The target is a (2Fe-2S) ferredoxin domain-containing protein from Bdellovibrio.

Target sequence: MKHEENPWSKGIVLICTKCHKSISPKLLEEEGNSADNLKMFLKKSFKESGDGSKIRVVTTSCLDVCIDDTQAVTFASTEGETETFAIHPEKDREKLLKHLYQKIK

Starting nanobody, numbered sequentially along the chain: QVQLQESGGGLVQAGGSLRLSCAASGNTSSIFRMGWYRQAPGKEREFVAGILFSNTKYADSVKGRFTISRDNAKNTVYLQMNSLKPEDTAVYYCAADLIESEPLYWGQGTQVTVSS

Folding the sequences together gives this model.
Amino acid sequence: MKHEENPWSKGIVLICTKCHKSISPKLLEEEGNSADNLKMFLKKSFKESGDGSKIRVVTTSCLDVCIDDTQAVTFASTEGETETFAIHPEKDREKLLKHLYQKIK
Amino acid sequence: QVQLQESGGGLVQAGGSLRLSCAASGNTSSIFRMGWYRQAPGKEREFVAGILFSNTKYADSVKGRFTISRDNAKNTVYLQMNSLKPEDTAVYYCAADLIESEPLYWGQGTQVTVSS
């Protein structure tokens, strides 16, 4: 077994695709899966800030964190800490982004 | 830490245009988001426009008339104000939201006066 260096130097963001089914449609303004929309927002932001090599954003199957009307998101740091959030995927996305910048600086 | 300097205000007739600038200096790498607020005499300061990288947001009262943009090389944010109305008369403030700070940082403001 050969160890490889992570291509992302600070961490990885995991966004549950299954949470969308438990979010009331009236709470969302965007069409499409809330996890995919949130992923695109975060990836675009990190690309524009020049931080794309520090942090990877992926969608995944259920994280066992889905709470009604919320989007589950986990951040796993290369320093070993793990944080899990239940957020509004549209209203809280800028707050989440700000928090992630604090973690990768 | 961060200093914000507005410019571009003035007197303009209704239907006219102005372009406001906000130059940021100091620890500009800590800036998360920038925006414009305004305060008319006797009223509360209200949000006008904000920019977070390529994401822009506008107050309903200015949508379609105002455009916020950014020049990263100059650390400068602009507010292009078109089709100005007398009700747009206010002091316009540049604001910065810093990564490690909760309170907004404010510029000194620039007066915009729209005459009928």

All structures and effects described here were computed, and none was measured in an experiment.

## Round 1: L98P+I99T+S101T

All three mutations lay in the nanobody's CDR3. Leu98 and Ser101 made backbone hydrogen bonds with the target's Lys98, while Ile99 rested against the target's Tyr101 and Gln102 and made a backbone hydrogen bond with the latter.

Computed binding went down, so the starting design remained the incumbent, the best so far. The variant could not be placed reliably on the target. Proline restricts the backbone and may have distorted the loop, though either threonine could also have contributed.

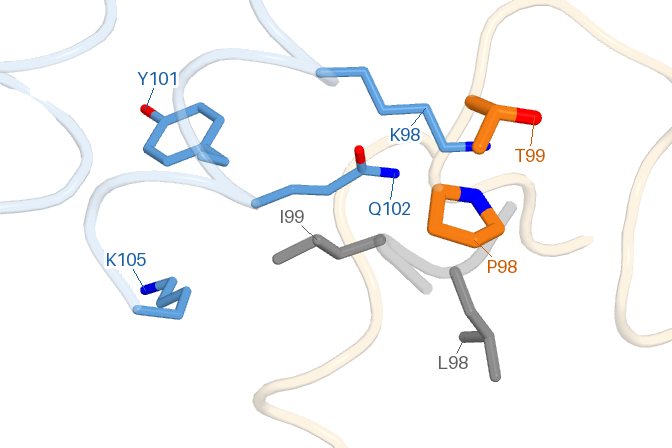
I99T and L98P laid onto the earlier design's pose near target Lys98, Tyr101 and Gln102, with old side chains gray, new ones orange and target residues blue. These views use one predicted model apiece and draw its polar contacts as dashes; the text counts only contacts that most of the models share.

## Round 2: R33T

Arg33, in CDR1, formed a salt bridge with the target's Glu94.

Predicted affinity was essentially unchanged, and the incumbent stayed. Thr33 hardly reached Glu94, but the neighboring Phe32 gained contact with it. That contact may have offset the loss, or the bridge may have been worth little, since exposed ion pairs compete with water.

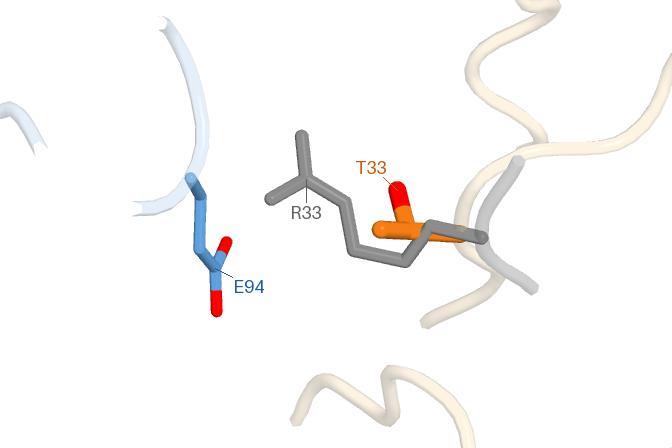
R33T beside target Glu94.

## Round 3: F32L+K57P+L98V

Phe32 in CDR1 lay against the target's Leu97, Lys98 and Tyr101. Lys57 in CDR2 paired with the target's Glu94, and Leu98 in CDR3 made its backbone bond to the target's Lys98.

The combination was predicted to impair binding and was dropped. No dependable structure of the complex emerged. Losing an aromatic ring, trading a charge for a rigid proline and branching a side chain close to the backbone were all plausible costs.

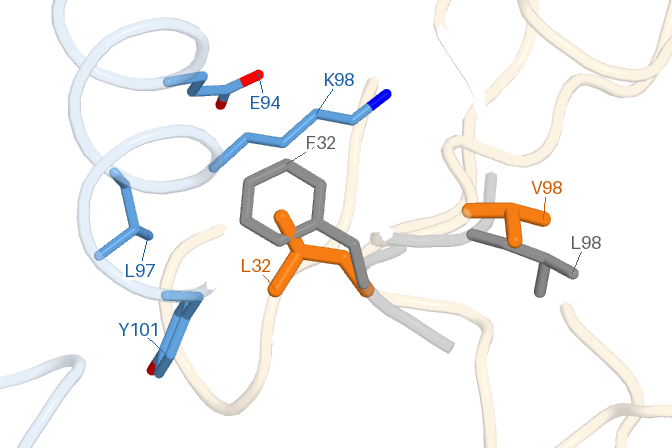
F32L and L98V near target Leu97, Lys98 and Tyr101.

## Round 4: D97S

Asp97, in CDR3, formed a salt bridge with the target's Lys98.

Predicted affinity fell, leaving the incumbent in place, and the binding geometry became uncertain. Serine is small and polar but uncharged. Because this mutation came alone, it suggested that the negative charge facing Lys98 mattered more than the positive charge removed in round 2.

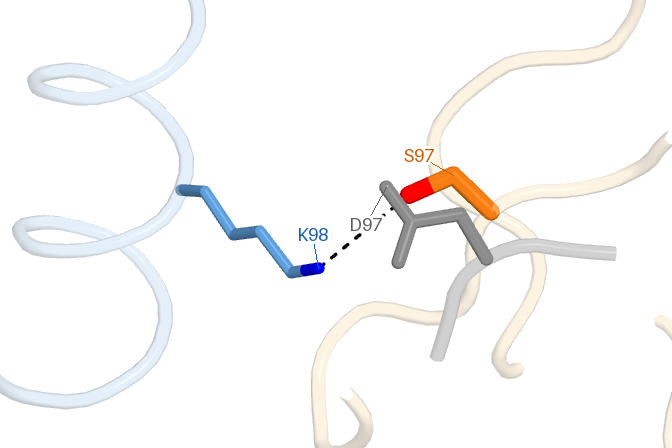
D97S beside target Lys98.

## Round 5: S54G+N55H+I99L

In CDR2, Ser54 hydrogen-bonded to the target's Lys44 and Glu48, and Asn55 touched the target's Phe41. In CDR3, Ile99 contacted the target's Tyr101 and Gln102.

Computed binding went up, and this variant became the incumbent. His55 hydrogen-bonded to the Phe41 backbone and to Ser45, and lay against the target's Phe41, Lys44 and Ser45. Gly54 kept only a backbone bond to Lys44, while Leu99 held on to Gln102 but lost Tyr101. Histidine's flat, polar ring can provide both surface contact and hydrogen bonds, making it the likeliest contributor, although it was not tested alone.

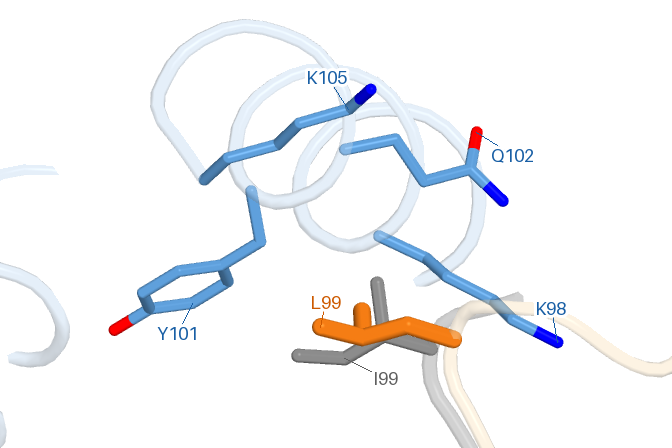
I99L near target Tyr101, Gln102 and Lys105.

## Round 6: L52P+G54D+H55R

These mutations all fell in CDR2. Leu52 touched the target's Glu94 and Leu97, Gly54 bonded to Lys44, and His55 sat against the helix bearing Phe41, Lys44 and Ser45.

Predicted affinity fell sharply, and the variant was discarded without yielding a trustworthy complex. Asp54 may have been repelled by the target's Glu48, and Arg55 by its Lys44. Proline at 52 could also have bent the loop out of shape.

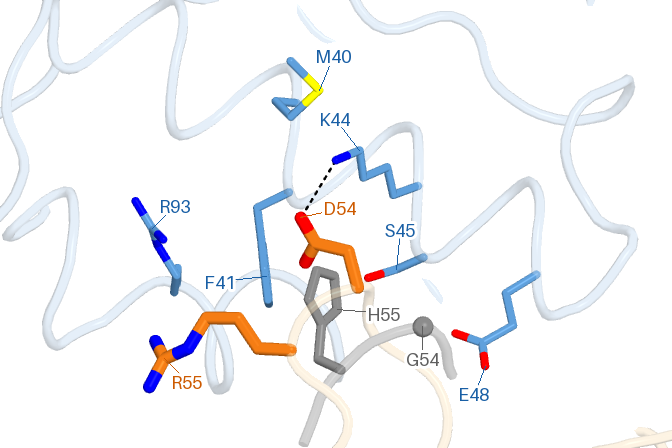
H55R and G54D near target Phe41, Lys44, Ser45 and Glu48.

## Round 7: G54E+H55P+D97Y

Gly54 and His55 held CDR2 against the target's helix from Phe41 to Ser45, and Asp97 paired with the target's Lys98.

The set was predicted to impair binding severely, so the incumbent stood. The model found no settled placement. Proline lacks histidine's hydrogen-bonding groups, and tyrosine removed the charge that had appeared important in round 4, so both ends of the interface may have suffered.

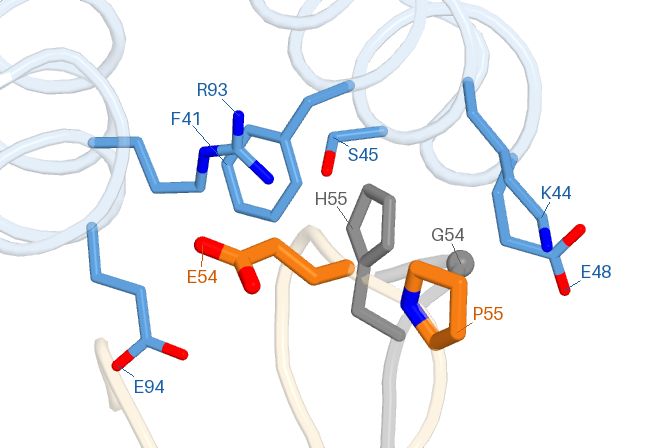
H55P and G54E laid onto the earlier design's pose near target Phe41, Lys44, Ser45 and Glu48.

## Round 8: R33Q+L52S+F53L

Arg33 and Leu52 both met the target's Glu94, and Leu52 also touched its Leu97. Phe53, in CDR2, made a backbone hydrogen bond with the target's Ser45 and lay across Ser45, Glu48, Ser49 and Tyr101.

Computed binding went down, and none of the mutations was kept. Gln33 only grazed Glu94, and Ser52 made no lasting contact. Leu53 retained the backbone bond and touched just Ser49 and Tyr101. Since Arg33 had been replaceable in round 2, lost nonpolar contact in CDR2, perhaps especially at 52, was the likelier cause.

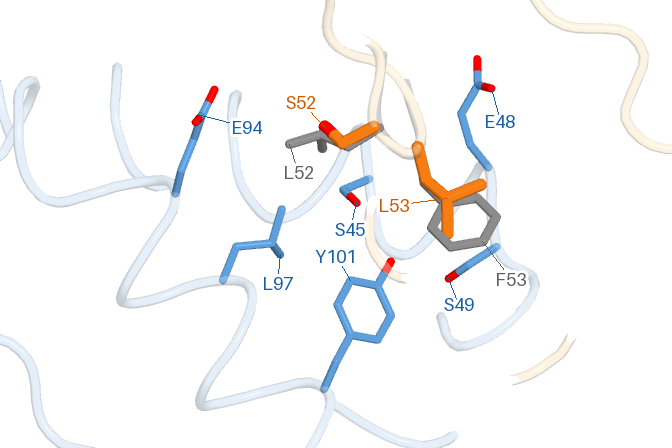
F53L and L52S near target Ser45, Ser49, Glu94, Leu97 and Tyr101.

## Round 9: F32V+L99M+S101N

Phe32 covered the target's Leu97, Lys98 and Tyr101. In CDR3, Leu99 and Ser101 made backbone bonds with the target's Gln102 and Lys98, respectively, and Leu99 also leaned on Gln102.

Predicted affinity fell steeply, and the incumbent was retained. The complex was too uncertain to read contacts from. Valine is probably too short to span the patch that phenylalanine covered, but the CDR3 mutations could not be excluded as causes.

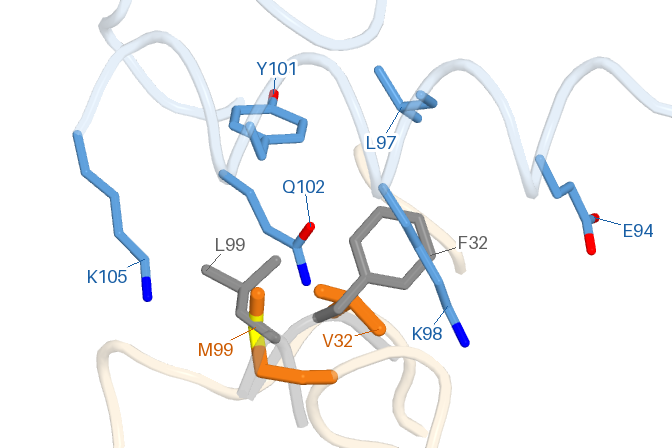
F32V and L99M near target Leu97, Lys98, Tyr101 and Gln102.

## Round 10: R33S+F53Y+L99K

Arg33 paired with the target's Glu94, Phe53 lay over its Ser45, Glu48, Ser49 and Tyr101, and Leu99 rested on its Gln102.

These mutations were predicted to impair binding and were not carried forward. Ser33 lost touch with the target, whereas Tyr53 reproduced phenylalanine's contacts. Lys99 kept the backbone bond to Gln102 but no longer lay against it, and the nanobody's Glu100 gained a salt bridge with the target's Lys105. That gain evidently did not suffice, perhaps because a lysine at 99 was poorly suited to a helix already carrying Lys98 and Lys105.

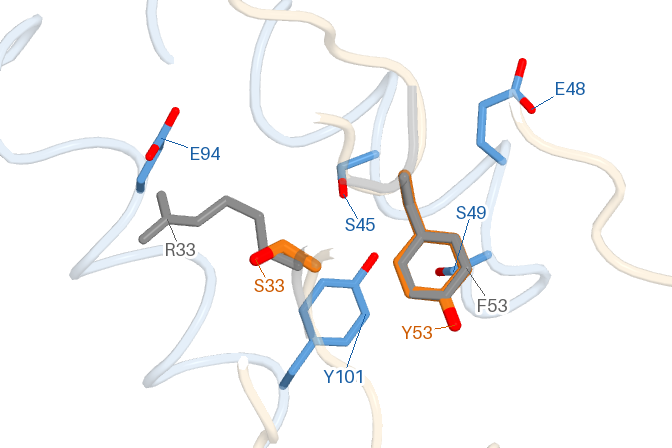
F53Y and R33S near target Ser45, Glu48, Ser49, Glu94 and Tyr101.

## Round 11: D97Q

Asp97 was still the salt-bridge partner of the target's Lys98.

Computed binding went down by a wide margin, and the mutation was rejected. No credible binding arrangement remained. Glutamine can form hydrogen bonds but carries no charge, so this result and D97S together suggested that polarity could not substitute for a carboxylate here.

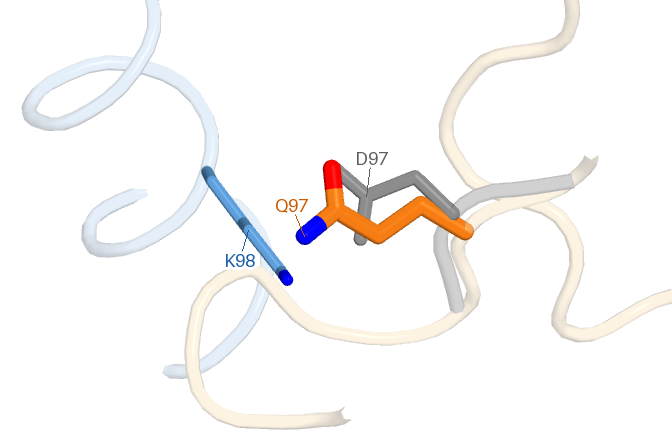
D97Q laid onto the earlier design's pose beside target Lys98.

## Round 12: F32Y+F53L+G54R

Phe32 and Phe53 both touched the target's Tyr101, the former alongside Leu97 and Lys98, the latter alongside Ser45, Glu48 and Ser49. Gly54 bonded through its backbone to the target's Lys44.

A large fall in predicted affinity left the incumbent unchanged. The nanobody's position on the target was unresolved. Leu53 had been compatible with a defined complex in round 8, so suspicion fell more on the added hydroxyl at 32 or the bulky positive side chain near Lys44.

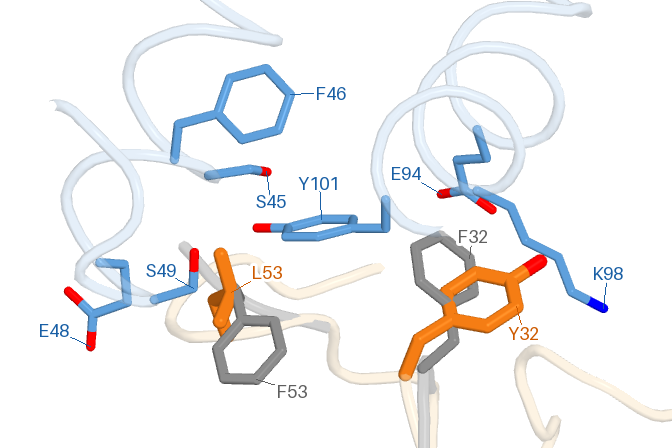
F53L and F32Y laid onto the earlier design's pose near target Ser45, Ser49, Lys98 and Tyr101.

## Round 13: F53P

Phe53 spread its ring over the target's Ser45, Glu48, Ser49 and Tyr101, while its backbone bonded to Ser45.

Predicted affinity rose greatly, making this variant the incumbent. Pro53 kept the Ser45 bond and touched Glu48 and Ser49, but it lost Tyr101, and Gly54 lost its bond to Lys44. The contacts alone did not explain the gain. Proline may have fixed the CDR2 turn in a shape suited to this helix, which leucine and tyrosine would not have done.

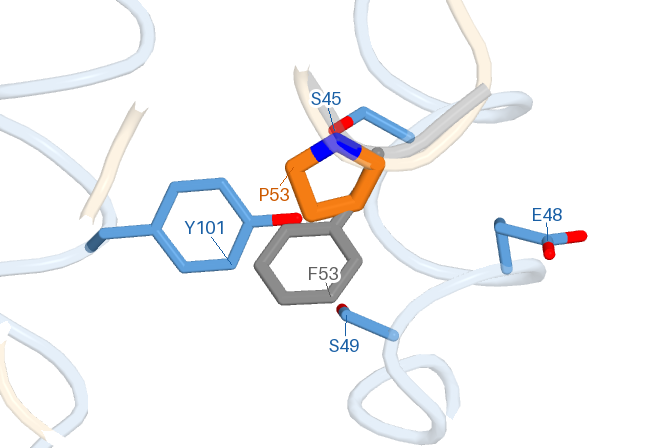
F53P near target Ser45, Glu48, Ser49 and Tyr101.

## Round 14: R33T+G54K+L98T

Arg33 paired with the target's Glu94, and Leu98 made a backbone bond with its Lys98. Gly54 by now only brushed the target's Lys44, Ser45 and Glu48.

Computed binding went down heavily, and the set was abandoned with no reliable model of the complex. R33T had been neutral on an earlier design, which pointed toward Lys54 or Thr98. Acidic and basic residues at 54 had now both appeared in unfavorable variants, hinting that this turn needed a small residue.

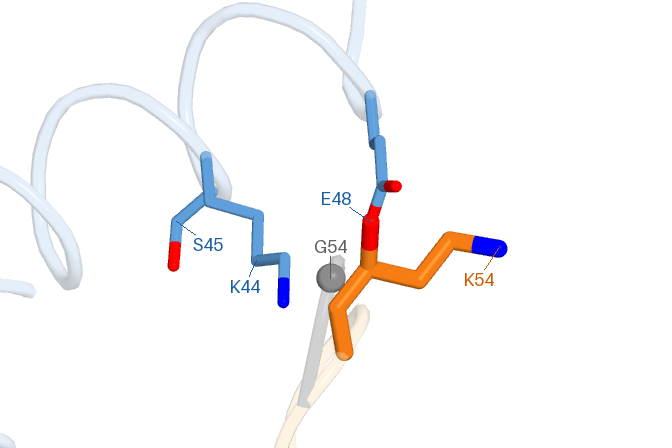
G54K near target Lys44, Ser45 and Glu48.

## Round 15: F32D+H55D+D97Q

Phe32 lay on the target's Leu97, Lys98 and Tyr101. His55 touched the target's Phe41 and Lys44 and bonded to the Phe41 backbone, and Asp97 paired with the target's Lys98.

The trio was predicted to impair binding greatly, and the incumbent held. No convincing complex was obtained. D97Q had been very costly alone and might have been enough, but exchanging two rings for aspartates also put charge against largely nonpolar surfaces.

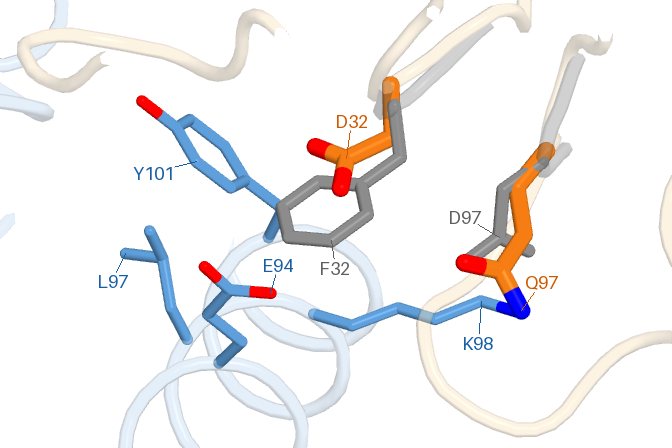
F32D and D97Q laid onto the earlier design's pose near target Leu97, Lys98 and Tyr101.

## Round 16: F32L+P53I+D97R

Phe32 and Asp97 both engaged the target's Lys98, through close contact and a salt bridge, respectively. Pro53 bonded to the target's Ser45 and sat against Glu48 and Ser49.

Predicted affinity fell a long way, so the variant was set aside. Its binding mode could not be established. Arginine probably turned attraction to Lys98 into repulsion, while isoleucine gave up proline's backbone constraint and leucine gave up the aromatic face at 32.

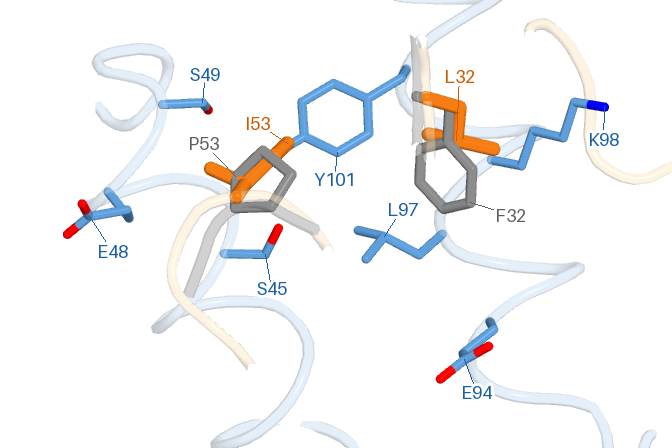
P53I and F32L laid onto the earlier design's pose near target Ser45, Ser49, Lys98 and Tyr101.

## Round 17: L52I+D97E+P103G

Leu52 touched the target's Glu94 and Leu97, and Asp97 paired with its Lys98. Pro103, in CDR3, had no persistent contact with the target.

The combination was predicted to improve binding and took over as the incumbent. Glu97 kept the salt bridge and also lay against Lys98. Ile52 touched only Glu94, and Gly103 remained out of contact. Elsewhere, Pro53 reached the target's Tyr101, and Lys57 regained a salt bridge with Glu94. Glutamate's extra reach may have suited Lys98, but subtle reshaping of the loops by Ile52 or Gly103 could equally have helped.

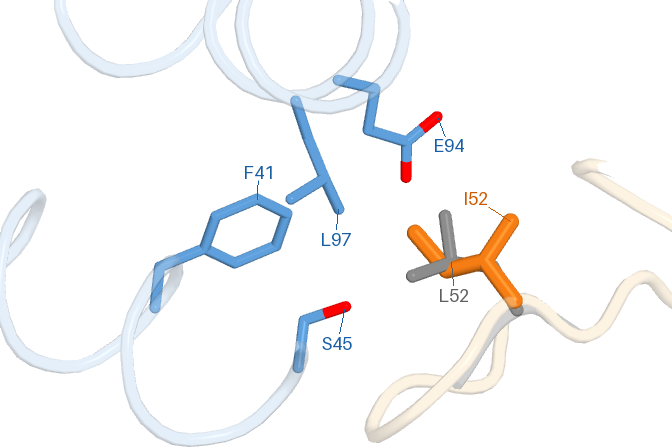
L52I near target Glu94 and Leu97.

## Round 18: I52K+K57Y+E97D

Ile52 rested against the target's Glu94, and Lys57 formed a salt bridge with it. Glu97 both paired with and lay along the target's Lys98.

Computed binding went down drastically, and the incumbent was kept. The variant had no well-defined placement. Aspartate at 97 had supported earlier incumbents, so the CDR2 mutations were the stronger suspects. Lysine at 52 might have complemented Glu94, but it replaced a nonpolar side chain just as the existing charge at 57 was removed.

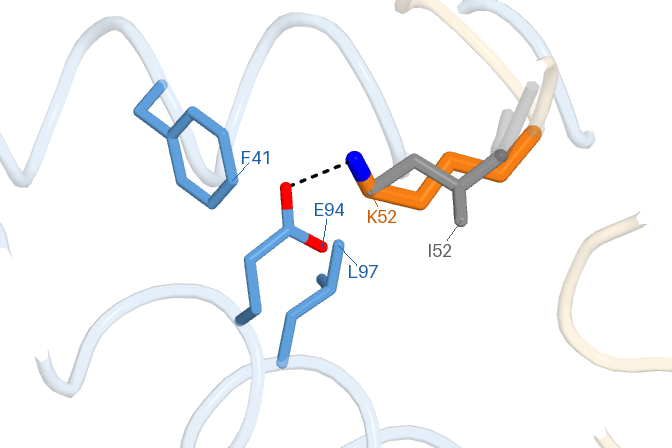
I52K near target Phe41, Glu94 and Leu97.

## Round 19: F32L+R33Y+P53G

Phe32 covered the target's Leu97, Lys98 and Tyr101, and Arg33 paired with its Glu94. Pro53 bonded to the target's Ser45 and touched Ser49 and Tyr101.

Predicted affinity fell markedly, and the mutations were not adopted. The modelled complex was again unreliable. Glycine is the most flexible residue and would have undone any stiffening by proline, while the changes in CDR1 may have disturbed the fit around Glu94 and Tyr101.

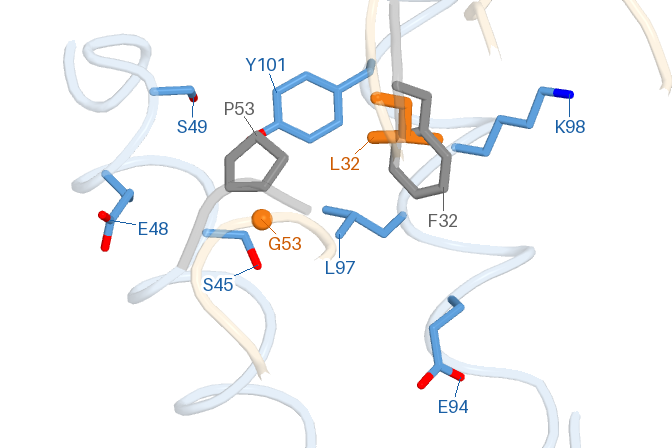
P53G and F32L near target Ser45, Ser49, Leu97, Lys98 and Tyr101.

## What the predictions favor

The best design was the incumbent from round 17, carrying L52I+F53P+S54G+N55H+D97E+I99L+P103G. Its interface was modelled with confidence, and its predicted binding was far better than that of the starting nanobody.

Final sequence: QVQLQESGGGLVQAGGSLRLSCAASGNTSSIFRMGWYRQAPGKEREFVAGIIPGHTKYADSVKGRFTISRDNAKNTVYLQMNSLKPEDTAVYYCAAELLESEGLYWGQGTQVTVSS

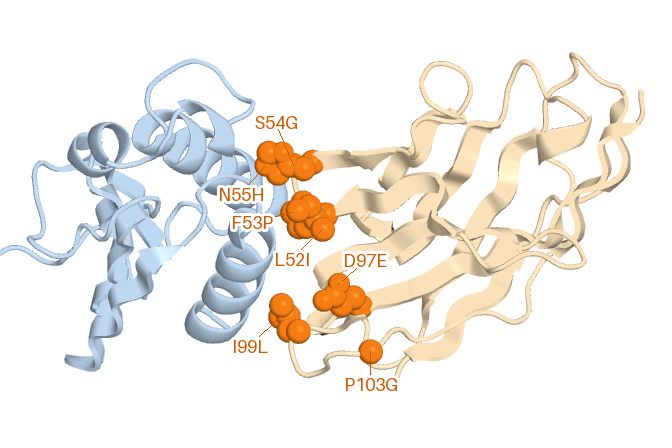
The whole final complex, with the target pale blue, the nanobody pale orange and side chains that differ from the start shown as orange spheres.

The clearest preferences came from single mutations. The predictions favor an acid at nanobody position 97, facing the target's Lys98, with glutamate in the best design. They also favor proline at 53, against the target's Ser45, Ser49 and Tyr101.

Evidence for the other positions came mostly from combined mutations and is less certain. It favors phenylalanine at 32 over the target's Leu97, Lys98 and Tyr101, a small residue at 54, and histidine at 55 against the target's Phe41 and Lys44. The target's Glu94 was best served by an aliphatic residue at 52 and lysine at 57. Arg33 also paired with it, but could become threonine at little computed cost.

In the final CDR3, Leu98 and Ser101 made backbone bonds with the target's Lys98, Leu99 lay against its Tyr101 and Lys105, and Glu100 formed a salt bridge with Lys105. The predictions favor preserving that arrangement. They argue most firmly against removing the negative charge at 97, and more tentatively against replacing Phe32 or His55, putting charged side chains at 54, or introducing proline at 52, 57 or 98.